Biochemist: The target is the bacterial chaperone-modulator protein CbpM: MSNEVIISSVTVLDDNTRFTLLELCRLGQTSAEWVIELVEEGVLEPEGSEIGDWRFGADALKRLQAVQRLQRDLRINLPGAALVLELLEEVEMLRQRYES

The starting binder is an antibody Fv: VH: QVQLVQSGAEVKKPGASVKVSCKAFGYTSTSYLIHWVRQAPGQGLEWVGWIDPDSGETNYAQKFQGRVTMTRDTSISTAYMELSRLRSDDTAVYYCARSFKKPRFLFIWGQGTMVTVSS VL: DIQMTQSPSSVSASVGDRVTIACRASESISKEVNWYQQRPGKAPQLLIYAASILKSGVPSRFSGSGSGTDFTLTINSLQPEDFATYYCQQSKSGPLTFGGGTKLEIK

In silico complex, binder last:
């Protein structure tokens, strides 16, 4: 039997990676409607002006999964999860300034 | 599970005004547009306009410009559409529906409010 | 204003048939077309947006395609509950405009 992993068979993890909306939904195991909410909240910033032309960069999957984790674990709404992500990024920048 | 619940049916005379409400229930964490779409008996769908409940900004179809006013009360999550100088051809079911600011597909619809204009 | 021309205005078909409904825009709208189903006496419900994306919960027998000016909604293996009127709608530019509708009657 082939050892193919259906959900990860075509994954590229560099700065040139671009996902369509449907590819991101498949990889993140979520609905397109929810991804659109993430864009409205500024959690994700796709290239392209129309939903059919949207292209998501390599870290979009990471940020999507982080929001999923925050909402599951903290039971907070999407604006709260977006704020937490921004705060975590700021904490990381501050940690790098005080590098030990 | 966001729901849009509209006010009840109205019967009006020509020349009067009508104000239909659309209350949102359920959890929401993003701002959305509220659209109004009407459907005359046996006819298709006709877009009336939208309101952005956060800013109060509105956009109306040219046909209704000057007769329609859309407002909201954010404290009770309610949008309103008021149509003045009613005519018999304004008889229709009026729906509110929700979209993202972009893209503007109407993914949640209210149950509709029948407005009958007769002498 | 962008006009949406929908055809046919009505169609009769049997359960299990494949039905295709067409919608044409008066100018290019890229993939900014949405499809709605309206059952008698009910509010419209979104089926498809951005030409081909199924709304969550919509059966896979529904599909949409097209780009530019010509778009289609296809129902594979028609079911009794698919008796309804179907509307296309463009969301490329204001004002939002709908097609005239296609009434699907099941024999």
């Amino acid at each position: 039997m082939s050892n193919e992993v259906i959900i990860s068979s075509v994954t590229v993890l560099d700065d040139n990676t671009r996902f369509t909306l449907l590819e991101l939904c498949r990889l993140g195991q979520t609905s397109a409607e929810w991804v659109i909410e993430l864009v409205e909240e500024g959690v994700l910033e796709p290239e392209g002006s129309e939903i059919g032309d949207w292209r998501f960069g390599a870290d979009a999957l990471k940020r999507l999964q982080a929001v999923q984790r925050l909402q599951r674990d903290l039971r907070i709404n999407l604006p709260g999860a977006a704020l937490v992500l921004e705060l975590l990024e700021e904490v990381e920048m501050l940690r790098q300034r005080y590098e030990s | 599970q966001v729901q849009l619940v509209q006010s009840g049916a109205e019967v009006k005379k020509p020349g009067a005004s009508v104000k239909v409400s659309c209350k949102a229930f359920g959890y929401t964490s993003t701002s959305y547009l509220i659209h109004w779409v009407r459907q005359a008996p046996g006819q298709g769908l006709e877009w009336v306009g939208w309101i952005d409940p956060d800013s109060g900004e509105t956009n109306y179809a040219q046909k209704f410009q000057g007769r329609v006013t859309m407002t909201r009360d954010t404290s009770i999550s309610t949008a309103y559409m008021e149509l003045s100088r009613l005519r018999s051809d304004d008889t229709a079911v009026y729906y509110c529906a929700r979209s993202f600011k972009k893209p503007r597909f109407l993914f949640i619809w209210g149950q509709g409010t029948m407005v009958t204009v007769s002498s | 204003d962008i006009q949406m021309t929908q055809s046919p205005s009505s169609v009769s078909a049997s359960v299990g048939d494949r039905v295709t409904i067409a919608c044409r825009a008066s100018e290019s709208i890229s993939k900014e077309v949405n499809w709605y189903q309206q059952r008698p006496g009910k509010a419209p419900q979104l089926l498809i947006y951005a030409a081909s994306i199924l709304k969550s919960g919509v059966p896979s027998r529904f599909s949409g395609s097209g780009s530019g000016t010509d778009f289609t909604l296809t129902i594979n293996s028609l079911q009794p509950e698919d008796f309804a009127t179907y509307y296309c709608q463009q969301s490329k530019s204001g004002p939002l405009t709908f097609g005239g509708g296609t009434k699907l009657e099941i024999k």

Its heavy chain (HC) and light chain (LC) are each numbered sequentially. Where does it sit?

Structural biologist: Every structure and binding effect we discuss is predicted by computation, not measured. The site includes a helical stretch of the target carrying Glu33, Ile36, Glu37, Glu40 and Glu41, and a loop with Glu50 and Ile51. CDR-H3 lies against target Ile36, Glu37, Glu40 and Ile51, while CDR-H1 reaches Glu41 and Asn77 through Pro79. The LC meets target Leu22, Glu33 and Glu50.

Biochemist: What happens with LC p.Val33Leu?

Structural biologist: This CDR-L1 valine has no lasting contact with the target. The variant ranks about level with the start, which remains our baseline. Leucine makes no stable contact either, so its extra carbon probably has nothing to act on.

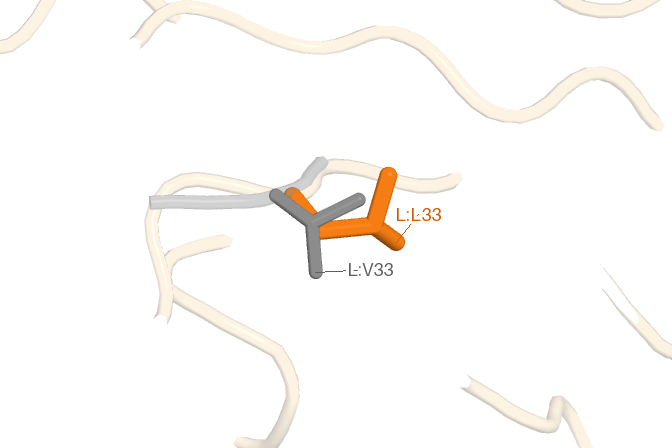
LC p.Val33Leu, with the old side chain gray and the new one orange; target residues, blue in close-ups, are too distant to appear here. The close-ups each come from a single predicted structure, whose polar contacts are dashed; the text goes by what most predictions agree on, which may be fewer bonds.

Biochemist: And HC p.Pro103Asn, in CDR-H3?

Structural biologist: The proline rests against target Ile36 and Ile51. The variant ranks better and becomes the baseline. Asparagine keeps those contacts and hydrogen-bonds to target Glu40 through both side chain and backbone. That glutamate also gains a backbone hydrogen bond from HC Lys101 and contact with HC Lys102. Elsewhere, LC Ala50 meets target Ile51, while LC Ile53 leaves target Leu22. Proline has no backbone NH, so the gain likely comes from offering donors to the carboxylate.

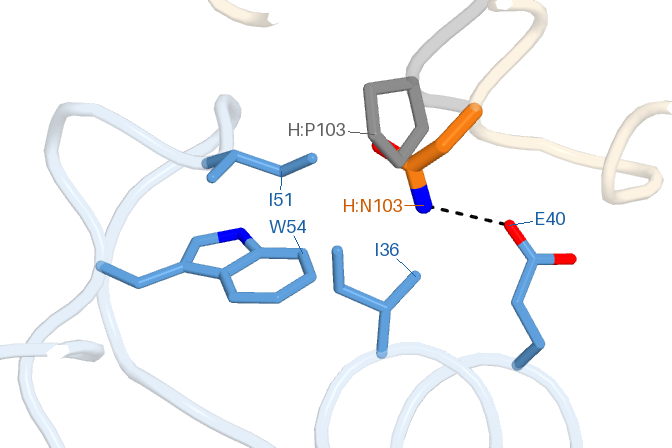
HC p.Pro103Asn with target Ile36, Glu40, Ile51 and Trp54.

Biochemist: How about HC p.Tyr27Ser/p.Ser29Asp?

Structural biologist: In this baseline's CDR-H1, Tyr27 only grazes target Gln71, and Ser29 brushes target Leu78 and Pro79. The ranking hardly moves, so the baseline stays. The new serine finds no steady partner, and the aspartate sits near the like-charged target Glu37. The original contacts seem too light to matter much.

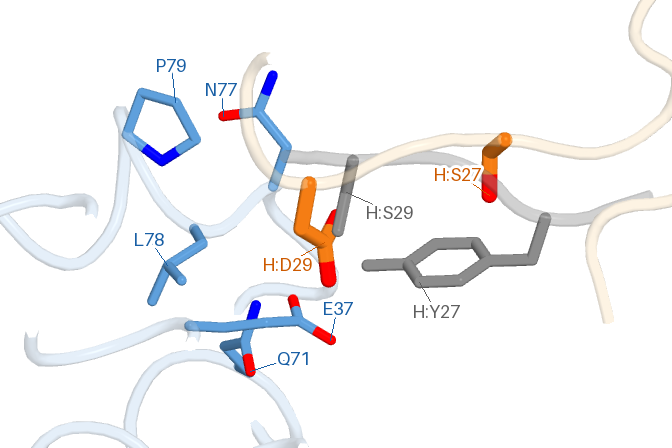
HC p.Tyr27Ser/p.Ser29Asp with target Glu37, Gln71, Asn77, Leu78 and Pro79.

Biochemist: What does HC p.Asn103Lys/LC p.Tyr49Arg do?

Structural biologist: HC Asn103 holds the hydrogen bonds to target Glu40. LC Tyr49, a framework residue, hydrogen-bonds to target Glu33 and lies against it, Ile36 and Ile51. This variant ranks far worse and is dropped. It cannot be placed reliably on the target, so its contacts are unknown. Positive charge apparently cannot replace a specific fit, even on an acidic surface, though neither mutation can be blamed alone.

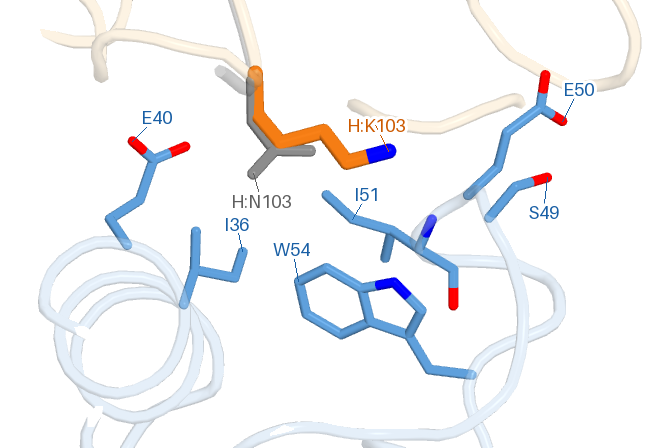
HC p.Asn103Lys, overlaid on the earlier design's pose, with target Ile36, Glu40, Glu50, Ile51 and Trp54.

Biochemist: And LC p.Ser56Asn?

Structural biologist: This CDR-L2 serine hydrogen-bonds to target Glu33. The calculation has no real preference, and serine stays. Asparagine bonds to Glu33 through its backbone and touches target Ser31, while LC Tyr49 loses contact with target Ile51. The gains and losses may cancel.

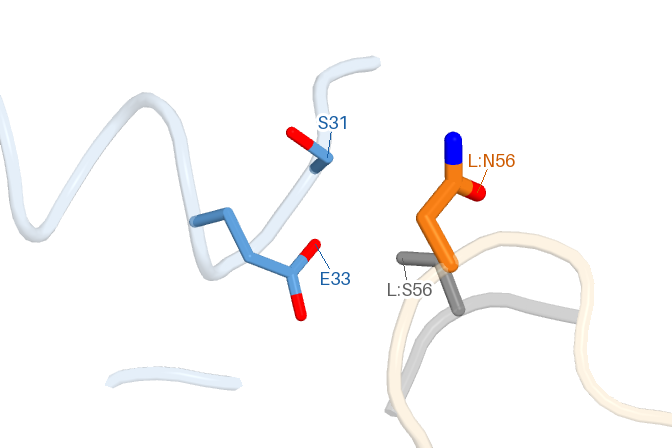
LC p.Ser56Asn with target Ser31 and Glu33.

Biochemist: What about HC p.Thr30Asn?

Structural biologist: The threonine, in CDR-H1, just skims target Glu41. The modelled interaction is essentially unchanged, and the baseline stands. Asparagine skims the same residue, suggesting that either small polar side chain is acceptable here.

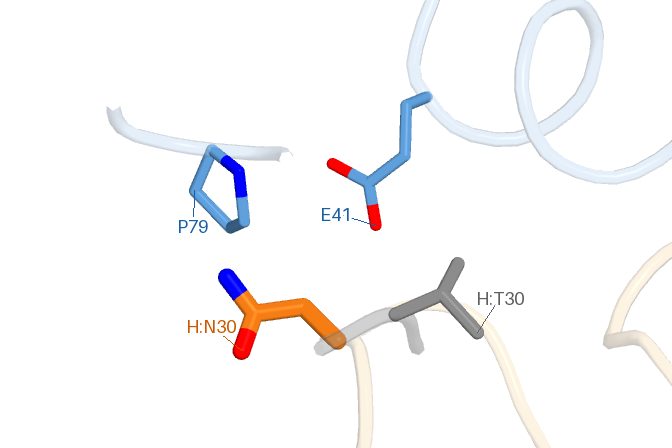
HC p.Thr30Asn, with the old binder overlaid on the new pose, beside target Glu41 and Pro79.

Biochemist: How does HC p.Phe100Glu/LC p.Glu32Phe fare?

Structural biologist: HC Phe100, in CDR-H3, lies across target Ile36, Glu37 and Glu40. LC Glu32, in CDR-L1, touches target Glu50 despite their like charges. The pair is heavily disfavored by the calculation and discarded, with no trustworthy binding geometry. It removes a possible repulsion, but replacing an aromatic ring with a carboxylate beside target glutamates plausibly costs much more. The LC mutation's own effect is unresolved.

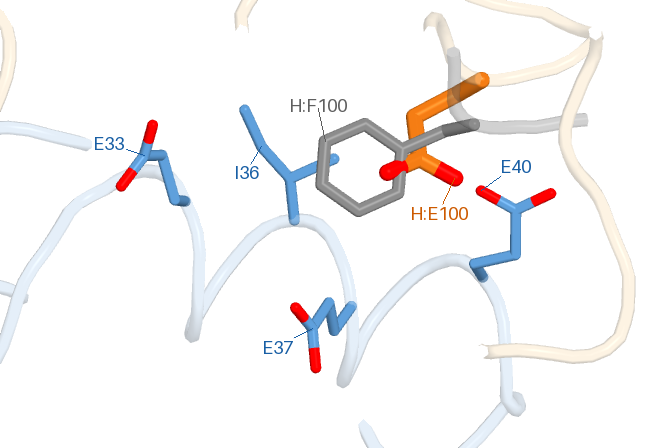
HC p.Phe100Glu with target Glu33, Ile36, Glu37 and Glu40.

Biochemist: And HC p.Thr30Tyr/LC p.Ile53Val?

Structural biologist: HC Thr30 has its light contact with target Glu41, and LC Ile53, in CDR-L2, brushes target Leu21 and Ile51. The variant is far inferior by the score and is not kept. Neither new residue holds a steady contact. Losing such faint contacts does not explain so large a drop.

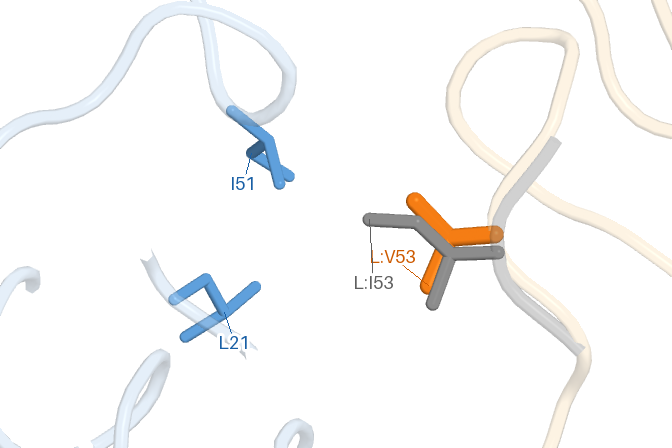
LC p.Ile53Val with target Leu21 and Ile51.

Biochemist: What happens with HC p.Phe100Val?

Structural biologist: This replaces the ring over target Ile36, Glu37 and Glu40, with no accompanying mutation. The variant is expected to be a much weaker binder, so phenylalanine stays. No dependable placement emerges. Valine is nonpolar too, so hydrophobicity alone seems insufficient; the helix probably calls for the ring's reach and broad face.

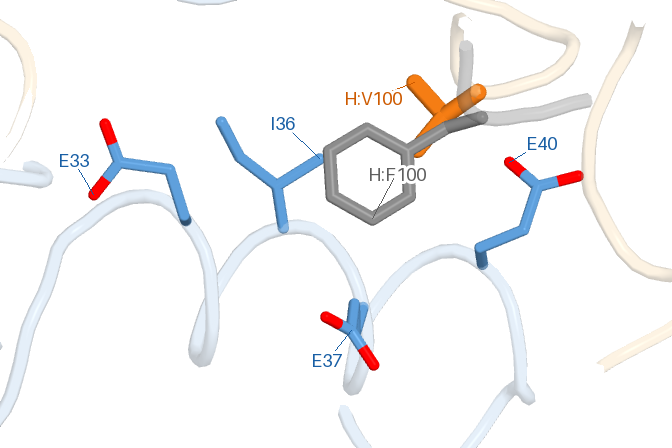
HC p.Phe100Val with target Glu33, Ile36, Glu37 and Glu40.

Biochemist: And HC p.Phe100Ile/LC p.Leu54Glu?

Structural biologist: The same ring goes, along with a CDR-L2 leucine that grazes target Glu33. The variant ranks far worse and is set aside, its position on the target uncertain. Isoleucine may fall short as valine does, and the added glutamate could repel target Glu33, but the effects cannot be separated.

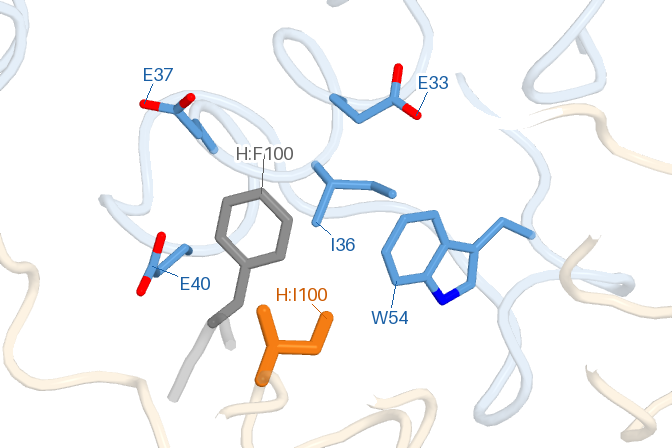
HC p.Phe100Ile with target Glu33, Ile36, Glu37, Glu40 and Trp54.

Biochemist: What about LC p.Lys31Thr/p.Ser52Phe?

Structural biologist: Lys31, in CDR-L1, scarcely reaches target Glu50, and Ser52, in CDR-L2, has no stable partner. The modelled interaction gets stronger, and both mutations enter the baseline. Threonine only brushes target Glu50 and Gly52, whereas phenylalanine settles against target Leu22 and Gly52. HC Ser29 also gains contact with target Leu78. The ring's new nonpolar contact is a plausible cause, although neither mutation appears alone.

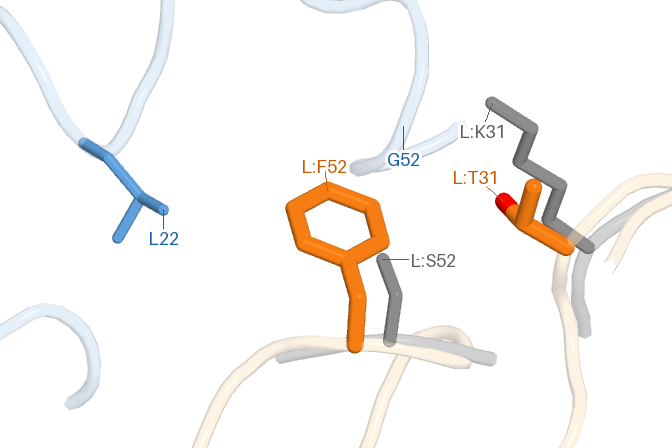
LC p.Lys31Thr/p.Ser52Phe with target Leu22 and Gly52.

Biochemist: What does the reversion HC p.Asn103Pro do on this baseline?

Structural biologist: The asparagine still touches target Ile36 and Ile51 and bonds to Glu40. The reversion ranks worse, so asparagine is retained. Proline keeps the isoleucine contacts but loses the hydrogen bonds, and HC Lys101's backbone bond and HC Lys102's packing with target Glu40 go too. LC Ser56 loses a backbone bond to target Glu33, while LC Ile53 regains target Leu22. This supports the Glu40 network as the source of asparagine's advantage.

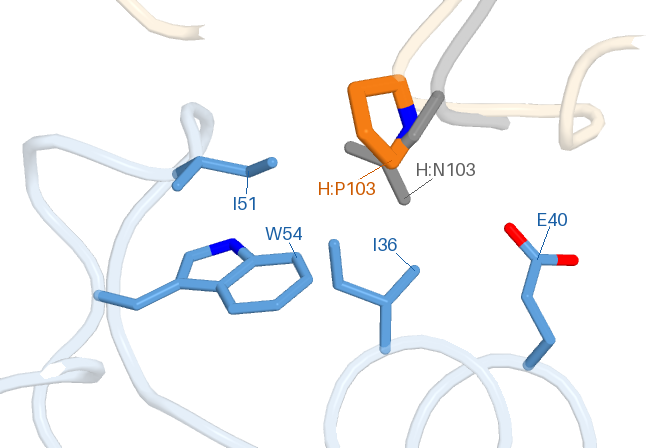
HC p.Asn103Pro with target Ile36, Glu40, Ile51 and Trp54.

Biochemist: How about HC p.Ser29Gly/LC p.Tyr49Arg?

Structural biologist: HC Ser29 now hydrogen-bonds to target Glu37 and touches Leu78, while LC Tyr49 spans target Glu33, Ile36 and Ile51. The calculation strongly disfavors the variant, and the baseline holds. There is no reliable complex to inspect. Both variants with arginine at LC position 49 fall sharply, which suggests the tyrosine matters, but each carries another mutation; here glycine also removes a hydroxyl and may loosen CDR-H1.

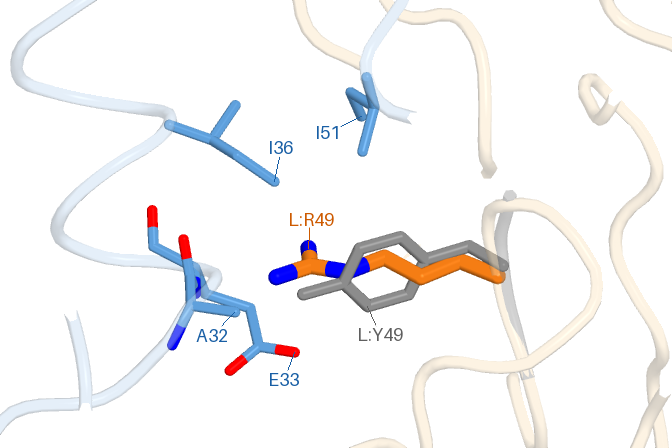
LC p.Tyr49Arg, overlaid on the earlier design's pose, with target Ala32, Glu33, Ile36 and Ile51.

Biochemist: And HC p.Asn103Tyr?

Structural biologist: Again we start from asparagine against target Ile36 and Ile51, bonded to Glu40. The variant is inferior by the score and goes no further. Tyrosine contacts target Ile36, Glu40, Ile51 and Trp54, but makes no hydrogen bond to Glu40, and HC Lys102 stops packing against that glutamate. Broader contact apparently does not repay the loss of well-placed donors.

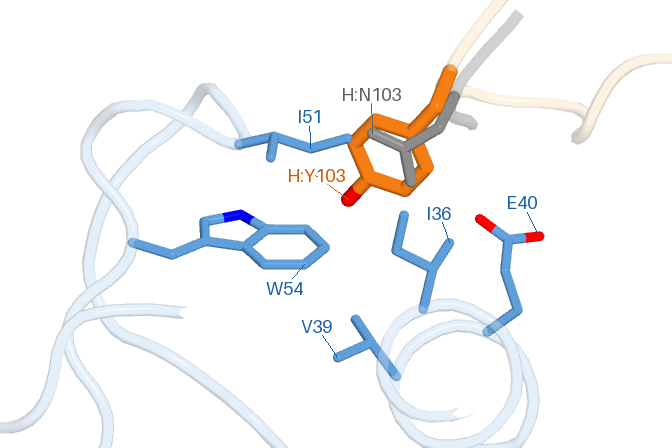
HC p.Asn103Tyr with target Ile36, Val39, Glu40, Ile51 and Trp54.

Biochemist: What happens with LC p.Lys55Phe?

Structural biologist: This CDR-L2 lysine makes only glancing contact with target Glu33. The variant is favored by the calculation and becomes the baseline. Phenylalanine lies against Glu33, although LC Ser56 loses its backbone bond to that residue. The lysine shows no salt bridge to give up, so a ring covering the glutamate's methylene groups may be worth more than the charge.

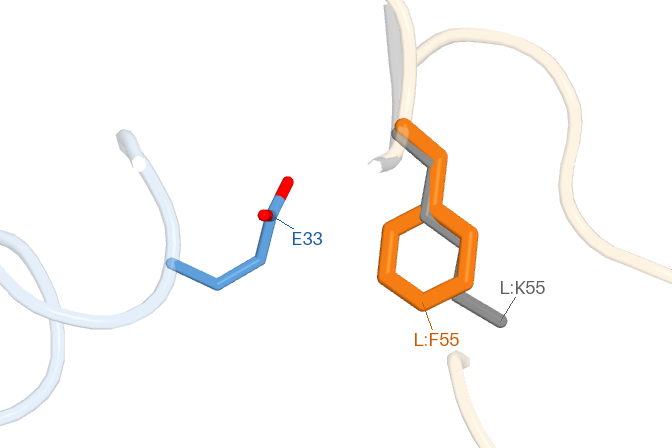
LC p.Lys55Phe with target Glu33.

Biochemist: And HC p.Lys102Asp/p.Phe105Tyr?

Structural biologist: Both are in CDR-H3. Lys102 rests against target Glu40 and bonds to it through the backbone, and Phe105 touches target Ile36. The modelled interaction gets much weaker, and the variant is dropped. Its placement is too uncertain to give contacts. Aspartate might repel target Glu40, and tyrosine's hydroxyl might fit poorly beside target Ile36; either or both could be responsible.

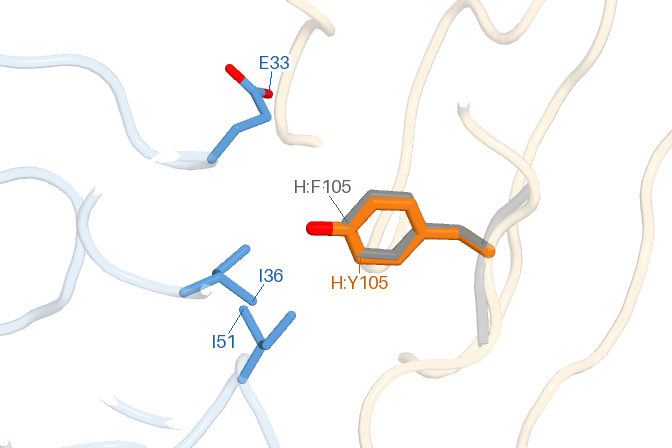
HC p.Phe105Tyr, overlaid on the earlier design's pose, with target Glu33, Ile36 and Ile51.

Biochemist: Which design is best overall?

Structural biologist: The one carrying HC p.Pro103Asn and LC p.Lys31Thr/p.Ser52Phe/p.Lys55Phe. It ranks far better than the start, and its interface is predicted with confidence. Its sequence is: VH: QVQLVQSGAEVKKPGASVKVSCKAFGYTSTSYLIHWVRQAPGQGLEWVGWIDPDSGETNYAQKFQGRVTMTRDTSISTAYMELSRLRSDDTAVYYCARSFKKNRFLFIWGQGTMVTVSS VL: DIQMTQSPSSVSASVGDRVTIACRASESISTEVNWYQQRPGKAPQLLIYAAFILFSGVPSRFSGSGSGTDFTLTINSLQPEDFATYYCQQSKSGPLTFGGGTKLEIK

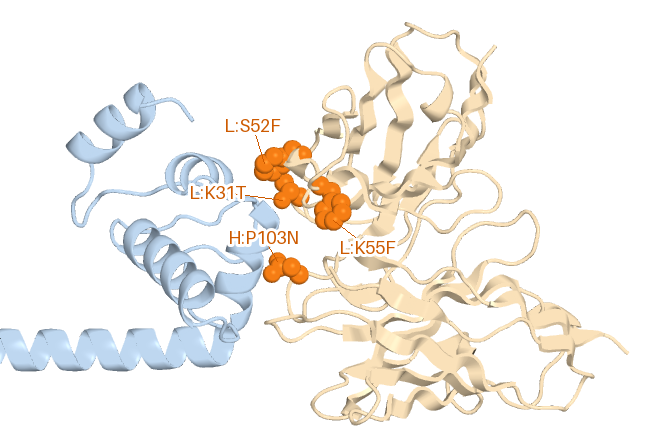
The whole final complex, with the target pale blue, the binder pale orange and side chains that differ from the start as orange spheres.

Biochemist: So what does this target want from a binder?

Structural biologist: The predictions favor covering target Ile36 and Ile51 while giving the neighboring glutamates well-placed hydrogen bonds. At the center, they prefer phenylalanine at HC position 100 and asparagine at HC position 103, which joins the backbones of HC Lys101 and Lys102 in bonding to target Glu40. Single mutations support both preferences. HC Phe105 and LC Tyr49 also cover target Ile36, the tyrosine bonding to Glu33 as well, though the evidence for keeping them comes from paired mutations.

Around that center, they favor phenylalanine at LC position 55 against target Glu33 and, together with LC Thr31, at LC position 52 against target Leu22 and Gly52. The best model also retains a hydrogen bond from LC Ser30 and a salt bridge from LC Lys92 to target Glu50.

They disfavor a small branched side chain at HC position 100, and proline or tyrosine at HC position 103. Less certainly, they argue against acidic residues in CDR-H3 near target Glu40, arginine at LC position 49, and the combination of HC Tyr30 with LC Val53. Acidic as this site is, the predictions favor aromatic fit and hydrogen-bond geometry over simply adding positive charge.